Engineer: What is the target?

Analyst: The ribonuclease P protein component from an alphaproteobacterium, possibly just one domain of it. It is the protein partner of the RNA enzyme that trims precursor tRNAs. No laboratory binding data stand behind what follows: structures and outcomes alike are computed.

Engineer: Here are the sequences, each numbered sequentially from its first residue.
Target, ribonuclease P protein component: MAEVAMAEPQRTSPERAEPQRKDGSSLARLKRRADFLRVAGVRRKWVTPGVMLQVANAQPDAQQAGPDGTTIQIGFTASRKVGNAVVRNRAIRRLKAVVDEVMPLYAKPGLDYVLIARRDTATRPYALLVEDLKLALRKTGALRADAPRTEGEAS
Starting binder, a nanobody: QVQLVESGGGVVQAGGSLRLSCAASGSISNILLLAWYRQAPGNVRRLVAAIMVRTGTLNYEDSVRGRFTISRDNAENTVSLQMNSLKPEDTAIYYCNVHRRLDSGSGLEFSWGQGTQVTVSS

This is the structural model for those sequences.
């Protein structure tokens, strides 16, 4: 049970959003900060070598759109423990690319996600970051029932 | 919102072919994925084929590889599934699926069509 919970030592706790806490003057920035705090507080998470994933039920607002359609909100953060600004920006860019490749086919709708960079995010082979995110989706119960099956993995 | 309309389903003999089409309209910017899924009676909906738009990467369910081909038409508002060498186990409702990045946020939106029935008789 336990070690994954301990991995949340990311005081990068997005709830303070210290690395990304910019004096946001827009309502959207305040809303995103509150979303980070809410998602972290649910404590539904999984840590992999390349990313920590936090998951929460989506807020019941106007984000429920269209017939059979829905949205997925995704936040990204990297603490100063990950490295300097160059390293953090690279890590976030790599996680964004992984999200665009993985989430459409694998992630459940109706959930909010926060991806937290780790020390190895910027340098870990891209294919392994992809597998990390798939594993984290499965372990947090956020993997779609209709996700494609890959070799060596069932369900 | 993306609106999706499927066509091309029907009844066909084993070994035959069908071509499904899906017309997309509405808010079609920033599309990340175009896909076909299917749901056979008593089963969950599963991916049949997908195009990752940015990379051109194709994904096929193992049981259809070599028989089905997903493609985008020149109109760029249509995704198609050419289904050859059809088998009775391909009988299912086929659904078009589109994922896009929302213009105003960091989120993803995905939309489904109404489904079109494909029945393969032996």
């Amino acid at each position: 049970m336990a070690e994954v919970a301990m991995a949340e030592p990311q005081r990068t706790s997005p709830e303070r959003a210290e690395p990304q806490r910019k004096d946001g003057s827009s309502l959207a920035r305040l809303k995103r900060r509150a979303d980070f705090l809410r998602v972290a507080g649910v404590r539904r998470k999984w840590v992999t070598p390349g990313v920590m994933l936090q998951v929460a039920n989506a807020q019941p607002d106007a984000q429920q759109a269209g017939p059979d359609g829905t949205t997925i909100q995704i936040g990204f953060t990297a603490s100063r423990k990950v490295g300097n600004a160059v390293v953090r920006n690279r890590a976030i860019r790599r996680l964004k690319a992984v999200v665009d490749e993985v989430m459409p086919l694998y992630a459940k709708p109706g959930l909010d996600y926060v991806l937290i960079a780790r020390r190895d995010t910027a340098t870990r082979p891209y294919a392994l970051l992809v597998e990390d995110l798939k594993l984290a989706l499965r372990k947090t119960g956020a993997l779609r029932a209709d996700a494609p099956r890959t070799e060596g993995e069932a369900s | 919102q993306v609106q999706l309309v499927e066509s091309g389903g029907g009844v066909v003999q084993a070994g035959g072919s069908l071509r499904l089409s899906c017309a997309a309209s509405g808010s079609i910017s920033n599309i990340l994925l175009l896909a076909w899924y299917r749901q056979a009676p008593g089963n969950v909906r599963r991916l049949v084929a997908a195009i990752m738009v940015r990379t051109g990467t194709l994904n096929y369910e193992d049981s259809v590889r070599g028989r089905f081909t997903i493609s985008r038409d020149n109109a760029e508002n249509t995704v198609s599934l050419q289904m050859n060498s059809l088998k009775p186990e391909d009988t299912a409702i086929y659904y078009c699926n589109v994922h896009r990045r929302l213009d105003s946020g960091s989120g993803l939106e995905f939309s489904w069509g109404q489904g079109t029935q494909v029945t393969v008789s032996s």
What does the site look like?

Analyst: It joins a helical stretch, Lys96 to Leu105, to a strand, Thr71 to Phe76, and to loops that include Asp68, Thr70, Arg144 and Asp146. Greasy residues such as Ile72, Ile74, Pro104 and Leu105 sit among charged ones.

In the starting model, the binder's Leu32 and Leu33 (CDR1) and Met52 (CDR2) lie against the helix. Framework residues Tyr37 and Leu47 reach Asp146, Pro148 and Leu105. In CDR3, His99 meets Pro104, Arg101 forms a salt bridge with Asp100, and Leu108 and Phe110 pair backbone to backbone with Ile72 and Thr70. This is the first template.

Engineer: The first mutant carries L32I and L33I in CDR1, A50E in CDR2 and H99F in CDR3. Leu32 rests on target Asp100 and Pro104, Leu33 on Pro104 and Leu105. Ala50 only grazes Leu105. His99 touches Pro104, and its side chain hydrogen-bonds to that residue's backbone. What happens?

Analyst: The mutant scores far below the template, which stays. Its placement on the target can't be modelled dependably, so there are no new contacts to read. A50E would bring a charge close to greasy Leu105, a possible factor, but the four replacements can't be separated.

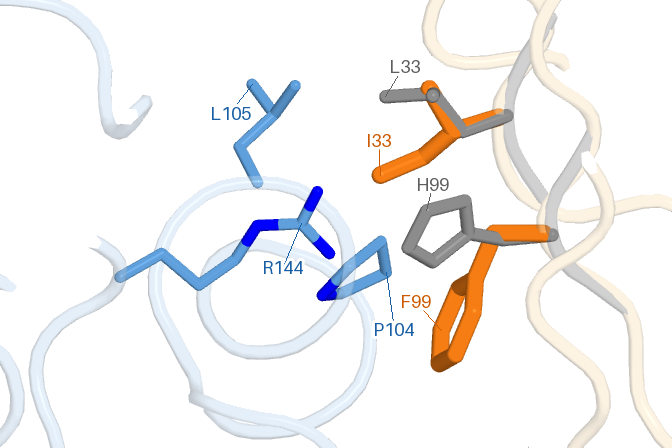
L33I and H99F, with the old side chains in gray, the new ones in orange and target residues Pro104, Leu105 and Arg144 in blue; the mutant is laid onto the template's pose. Only one of the repeated predictions is pictured each time, with dashes for its possible hydrogen bonds; a bond that most other predictions lack is treated as absent in the text.

Engineer: Next, two CDR3 replacements, S106F and L108M. Ser106 makes only slight contact with Gln73 and Ile74. Leu108 sits on Ile74 and shares a backbone hydrogen bond with Ile72.

Analyst: This one scores above the template and replaces it. Phe106 now covers Ile74, Phe76 and the Lys96 side chain. Met108 keeps the backbone bond and spreads over Ile72, Ile74, Val99, Met103 and Pro104, while the whole pose shifts. Two larger nonpolar side chains probably suit this greasy patch, though their shares can't be told apart.

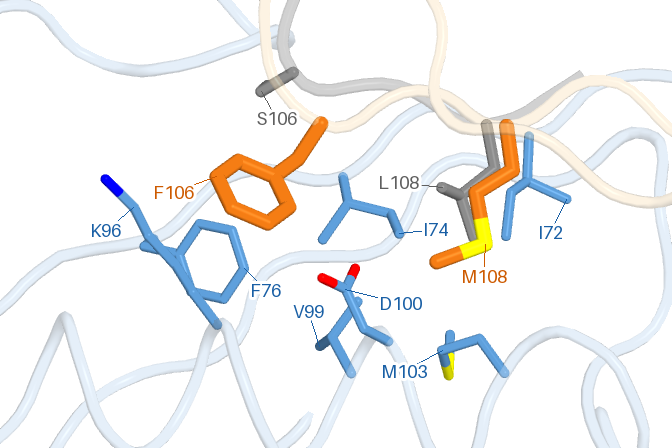
S106F and L108M beside target residues Ile72, Ile74, Phe76, Lys96, Val99, Asp100 and Met103.

Engineer: On that new template, consider R54I in CDR2 with F110L in CDR3. Arg54 lightly brushes Ala97, Asp100 and Tyr126. Phe110 pairs with Thr70 through the backbone and covers Thr70, Ile72 and Arg144.

Analyst: Far below the template, so neither replacement is kept. Again the model finds no reliable placement, and the new contacts are unknown. R54I removes a positive charge near Asp100, which may hurt, but F110L could equally be responsible.

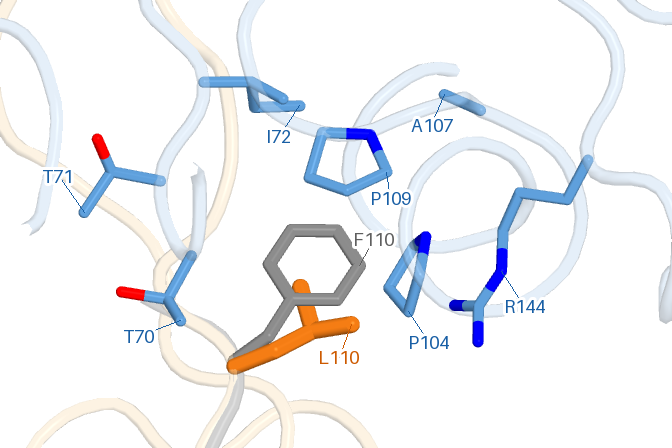
F110L, with the mutant laid onto the template's pose, beside target residues Thr70, Thr71, Ile72, Pro104, Ala107, Pro109 and Arg144.

Engineer: What about L32I, M52L and G105T together? Leu32 touches Asp100 and Pro104, Met52 touches Glu101 and Leu105, and Gly105 just reaches Ala28.

Analyst: That mutant scores below the template, which remains in place. Ile32 keeps Asp100 but drops Pro104; Leu52 keeps Glu101 but drops Leu105. Thr105 skims Phe76 and Lys96, and Met108 loses Ile72 as the pose shifts. The likely cost is lost nonpolar contact, with no single replacement to blame.

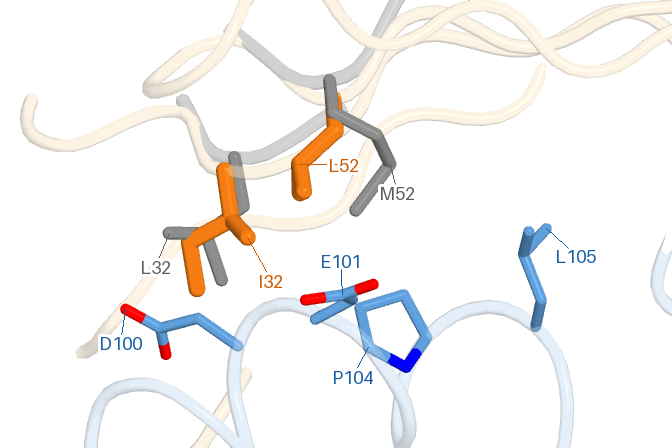
L32I and M52L beside target residues Asp100, Glu101, Pro104 and Leu105.

Engineer: Then L32W, S104N and F110M. Leu32 still lies on Asp100 and Pro104, Ser104 grazes Arg29, and Phe110 has its backbone bond to Thr70 plus contact with Thr70, Ile72 and Arg144.

Analyst: It falls far below the template, and nothing carries forward. Trp32 holds only Asp100, and Asn104 makes slight contact with Leu27. Met110 moves to Pro109, and its backbone bond to Thr70 is gone. Losing that bond may explain part of the drop.

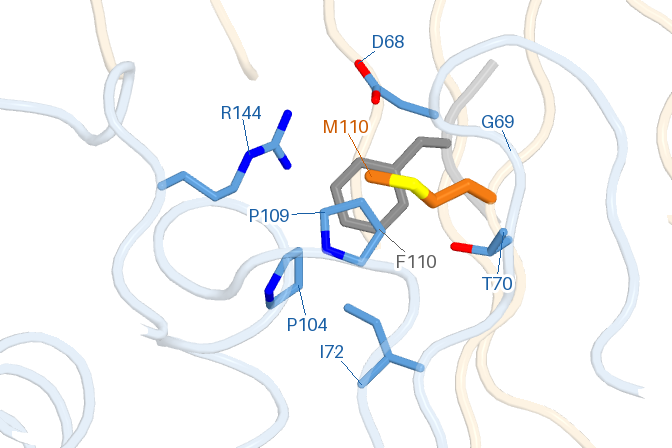
F110M beside target residues Asp68, Gly69, Thr70, Ile72, Pro104, Pro109 and Arg144.

Engineer: The next mutant combines L32V, N59E, G107N and F110L. Leu32 and Phe110 have the contacts already described. Asn59, in CDR2, grazes Leu105, and Gly107 grazes Ile72 and Gln73.

Analyst: Another score far below the template, which is unchanged. The pose is too uncertain to show what the new side chains touch. N59E sets a negative charge near greasy Leu105, a plausible problem among four replacements.

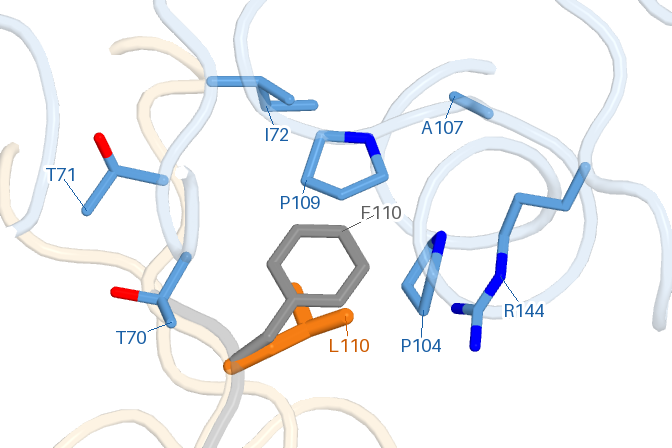
F110L, with the mutant laid onto the template's pose, beside target residues Thr70, Thr71, Ile72, Pro104, Ala107, Pro109 and Arg144.

Engineer: Now four in CDR3: H99Y, L102I, E109K and F110A. His99 contacts Pro104 and hydrogen-bonds to its backbone, Leu102 brushes Gln73, and Glu109 rests on Thr71. Phe110 is as before.

Analyst: The mutant scores above the template and takes its place. Tyr99 covers both Ile72 and Pro104. Ile102 lightly meets Leu27, Thr71 and Gln73, and Lys109 lies on Thr70. Ala110 gives up the side-chain contacts but keeps the backbone bond to Thr70. There are costs: Leu32 loosens from Asp100 and Pro104, Met108 leaves Ile72, and the binder's Arg45 comes near the target's Arg144, a like charge. Tyr99's broader aromatic contact may help, but the gain belongs to the set.

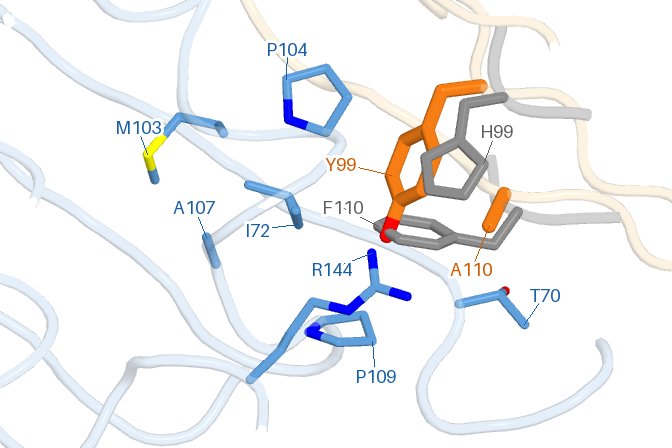
H99Y and F110A beside target residues Thr70, Ile72, Met103, Pro104, Ala107, Pro109 and Arg144.

Engineer: With Tyr99 on Ile72 and Pro104, and Asp103 against Leu27, what do Y99L and D103P do?

Analyst: They score below the template, so Tyr99 and Asp103 stay. Leu99 holds Pro104 but loses Ile72, and Pro103 has no lasting contact. Leu32 returns to Asp100 and Met52 reaches Pro104. Leu47 gains a hydrogen bond from its backbone to Asp146, but Tyr37 and Arg45 let go of that residue. Leucine lacks tyrosine's aromatic ring and polar group, a likely handicap, though D103P clouds the reading.

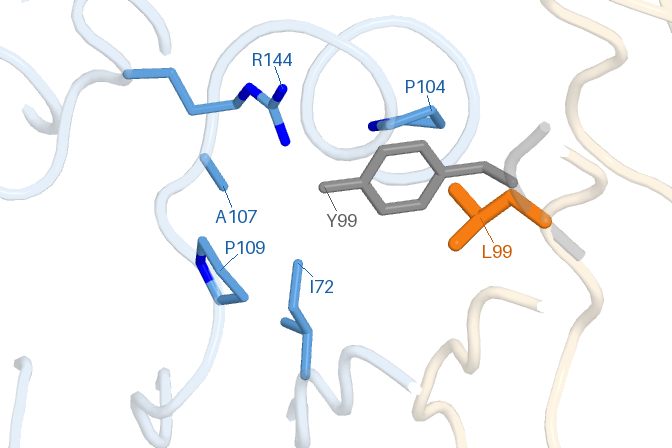
Y99L beside target residues Ile72, Pro104, Ala107, Pro109 and Arg144.

Engineer: Next come R101K, F106Y, G107R and K109Q. Arg101 has its salt bridge with Asp100, Phe106 covers Phe76, Lys96 and Asp100, Gly107 skims Ile72 and Gln73, and Lys109 rests on Thr70.

Analyst: Level with the template, near enough, so the template is kept. Lys101 preserves the salt bridge. Tyr106 keeps its neighbors, adds Ile74 and Val99, and hydrogen-bonds to Asp100. Arg107 settles on Thr71 and Gln73, while Gln109 only skims Thr70 and Thr71. Leu32 and Met52 also regain helix contacts. The chemistry at 101 and 106 is largely conserved, which fits a level result, yet the added contacts bring no predicted gain.

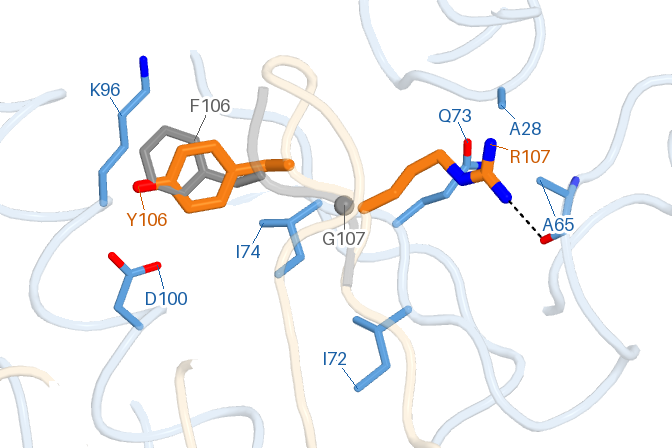
F106Y and G107R beside target residues Ala28, Ala65, Ile72, Gln73, Ile74, Lys96 and Asp100.

Engineer: How about L32Y, I102L and S104K? In this template Leu32 only skims Asp100 and Pro104, Ile102 lightly meets Leu27, Thr71 and Gln73, and Ser104 is just within reach of Lys31.

Analyst: Below the template, which stands. Tyr32 settles on Asp100, but Leu102 and Lys104 find no stable partner, and the binder adopts a different pose. Lys104 would put a positive charge near the target's Lys31, so repulsion is one possible cause.

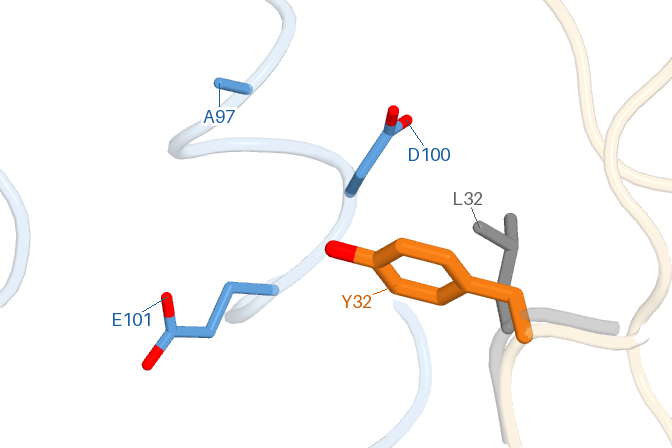
L32Y, with the old binder laid onto the new pose, beside target residues Ala97, Asp100 and Glu101.

Engineer: Y99K with G105A? Tyr99 lies on Ile72 and Pro104; Gly105 makes slight contact with Lys31.

Analyst: This pair also scores below the template and is dropped. Lys99 stays on Pro104, its side chain hydrogen-bonding to that residue's backbone, but Ile72 is lost. Ala105 brushes Ile74. Leu32 and Met52 gain helix contacts, while Tyr37 loses Arg144 and Asp146. A charged chain is probably a poorer match than an aromatic one near Ile72, though G105A may contribute.

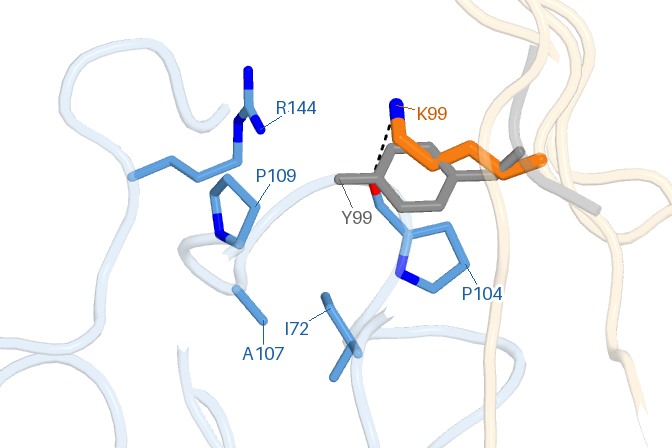
Y99K beside target residues Ile72, Pro104, Ala107, Pro109 and Arg144.

Engineer: Y99W with D103P, then. The old contacts are Ile72 and Pro104 for Tyr99, and Leu27 for Asp103.

Analyst: About even with the template, so no change is made. Trp99 keeps Pro104, leaves Ile72 and finds Gly24, Ser25 and Ser26. Pro103 again lacks a steady contact. Tyr37 loses Arg144 and Asp146, while Arg46 and Leu47 take up Asp146. Since Y99L was also paired with D103P, the comparison is direct: tryptophan is predicted to serve better than leucine here, perhaps because it is aromatic.

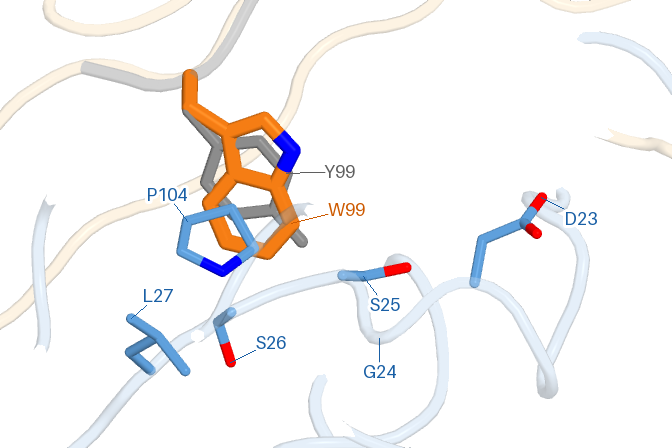
Y99W, with the old binder laid onto the new pose, beside target residues Asp23, Gly24, Ser25, Ser26, Leu27 and Pro104.

Engineer: Would A50I and I102V do better? Ala50 grazes Leu105, and Ile102 grazes Leu27, Thr71 and Gln73.

Analyst: No, the mutant lands far below the template. Ile50 does gain firm contact with Leu105, but Val102 keeps only a slight touch on Leu27. Elsewhere Tyr37 leaves Asp146, Lys109 leaves Thr70, and Ala110 loses its backbone bond to Thr70. That last loss probably outweighs the greasy gain at Leu105.

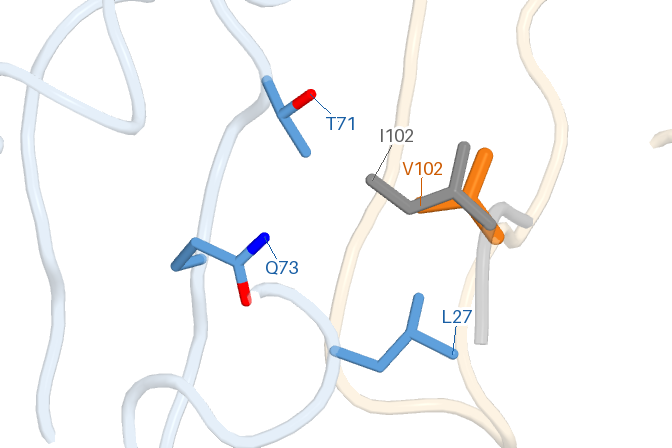
I102V beside target residues Leu27, Thr71 and Gln73.

Engineer: And D103H, K109S and A110T? Asp103 lies on Leu27, Lys109 on Thr70, and Ala110 has the backbone bond to Thr70.

Analyst: Roughly equal to the template, which is retained. His103 has no steady contact, and Ser109 only brushes Gly69, Thr70 and Thr71. Thr110 preserves the backbone bond and adds contact with Thr70 and Pro109. Leu32 rejoins Asp100, and Tyr99 hydrogen-bonds to Arg144. Gains and losses seem to cancel.

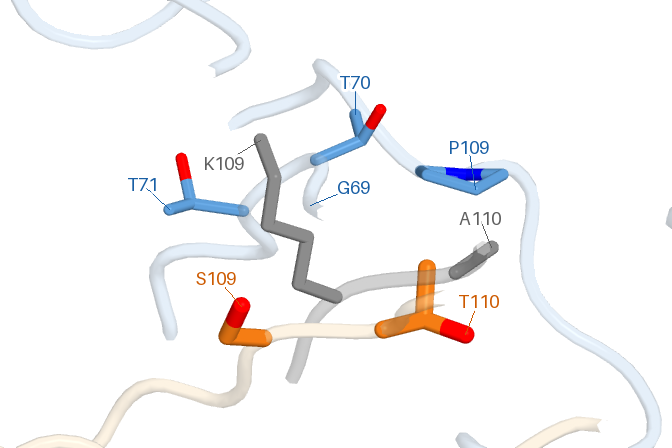
K109S and A110T beside target residues Gly69, Thr70, Thr71 and Pro109.

Engineer: Next, L33G, A50V and F106L. Leu33 sits on Pro104 and Leu105, Ala50 grazes Leu105, and Phe106 covers Phe76, Lys96 and Asp100.

Analyst: Below the template, so all three revert. Gly33 touches nothing steadily. Val50 rests on Leu105, and Leu106 pairs with Ile74 through the backbone but keeps only Phe76 of its former contacts. Tyr99 loses Ile72 and Lys109 loses Thr70, despite helix contacts regained by Leu32 and Met52. Glycine has no side chain to cover Pro104 and Leu105, a likely part of the cost.

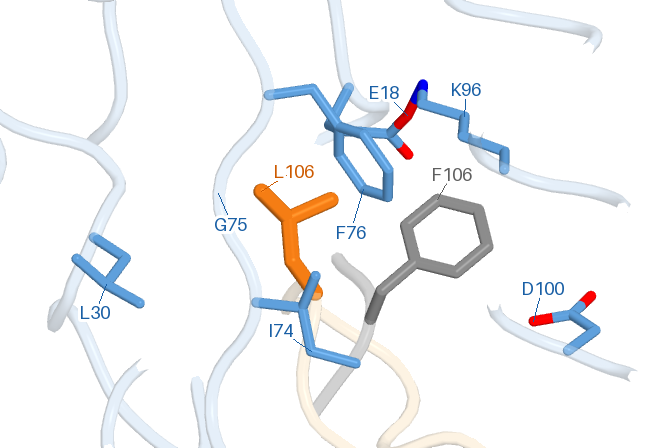
F106L beside target residues Glu18, Leu30, Ile74, Gly75, Phe76, Lys96 and Asp100.

Engineer: L32I, I102D, S104W and A110Y? Leu32 skims Asp100 and Pro104, Ile102 skims Leu27, Thr71 and Gln73, Ser104 skims Lys31, and Ala110 holds Thr70 by its backbone.

Analyst: Far below, and the template survives intact. Ile32 settles on Asp100, while Asp102 and Trp104 barely reach Arg29. Tyr110 covers Thr70 and Pro109 without the backbone bond. Asn59 and Phe106 pick up Leu105 and Lys31, but Tyr37 leaves Asp146 and Arg45 loses its salt bridge there. The lost bond and salt bridge are plausible causes.

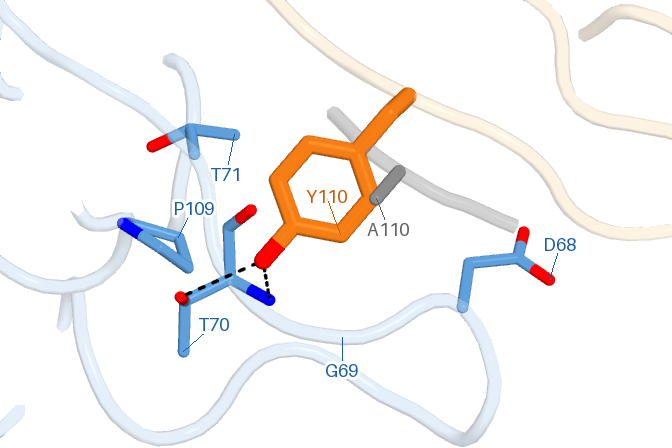
A110Y beside target residues Asp68, Gly69, Thr70, Thr71 and Pro109.

Engineer: Now L32I, M52L and S104G. Leu32 skims Asp100 and Pro104, Met52 lies on Glu101, and Ser104 grazes Lys31.

Analyst: It scores above the template and becomes the new one. Ile32 rests on Asp100, Leu52 covers Asp100 and Glu101, and Gly104 touches nothing steadily. Tyr99 gains a hydrogen bond to Arg144; Met108 regains Ile72 but leaves Ile74 and Val99. These mixed contacts don't clearly explain the gain. L32I and M52L also appeared together in a lower-scoring mutant, with G105T and on an earlier template, so their effect depends on context.

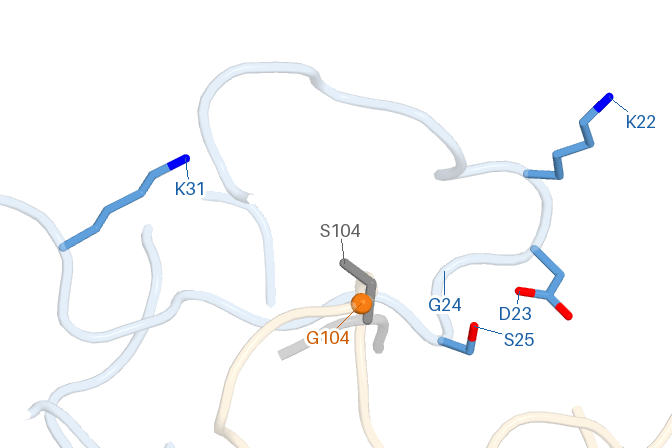
S104G beside target residues Lys22, Asp23, Gly24, Ser25 and Lys31.

Engineer: Where does that leave the design?

Analyst: This last template is the overall best, predicted to score far above the starting design.
Final binder: QVQLVESGGGVVQAGGSLRLSCAASGSISNIILLAWYRQAPGNVRRLVAAILVRTGTLNYEDSVRGRFTISRDNAENTVSLQMNSLKPEDTAIYYCNVYRRIDGGFGMKASWGQGTQVTVSS

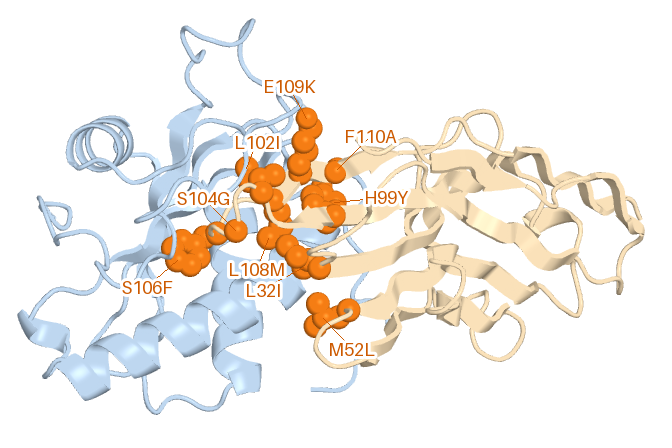
The whole final complex, with the target in pale blue, the binder in pale orange and the side chains that differ from the start as orange spheres.

Engineer: So what does this target want from a binder?

Analyst: The predictions favor an aromatic residue at 99, beside Pro104: tyrosine and tryptophan hold up, while leucine does worse than tryptophan in a matched pair. They also favor a positive charge at 101 for Asp100, with arginine or lysine serving. At 106, phenylalanine or tyrosine suits the patch around Phe76 and Lys96. Met108 covers Ile72, Met103 and Pro104 while pairing with Ile72's backbone.

At 110, protect the backbone bond to Thr70. Alanine and threonine keep it; the methionine and tyrosine mutants lose it and score far lower. Position 109 looks tolerant, since Lys109 makes a salt bridge with Asp68 in the final model, yet mutants with glutamine or serine there score level.

Against the helix, Leu33 covers Pro104 and Leu105, and both mutants that alter it score lower. Ile32 and Leu52 work in the final setting, not in every one. Keep Ala50 small: glutamate, isoleucine and valine all appear in lower-scoring mutants. Bulk or charge at 104 is best avoided too, and so are changes to Gly105. Those last cautions, like the one on Leu33, come from combined replacements and remain tentative.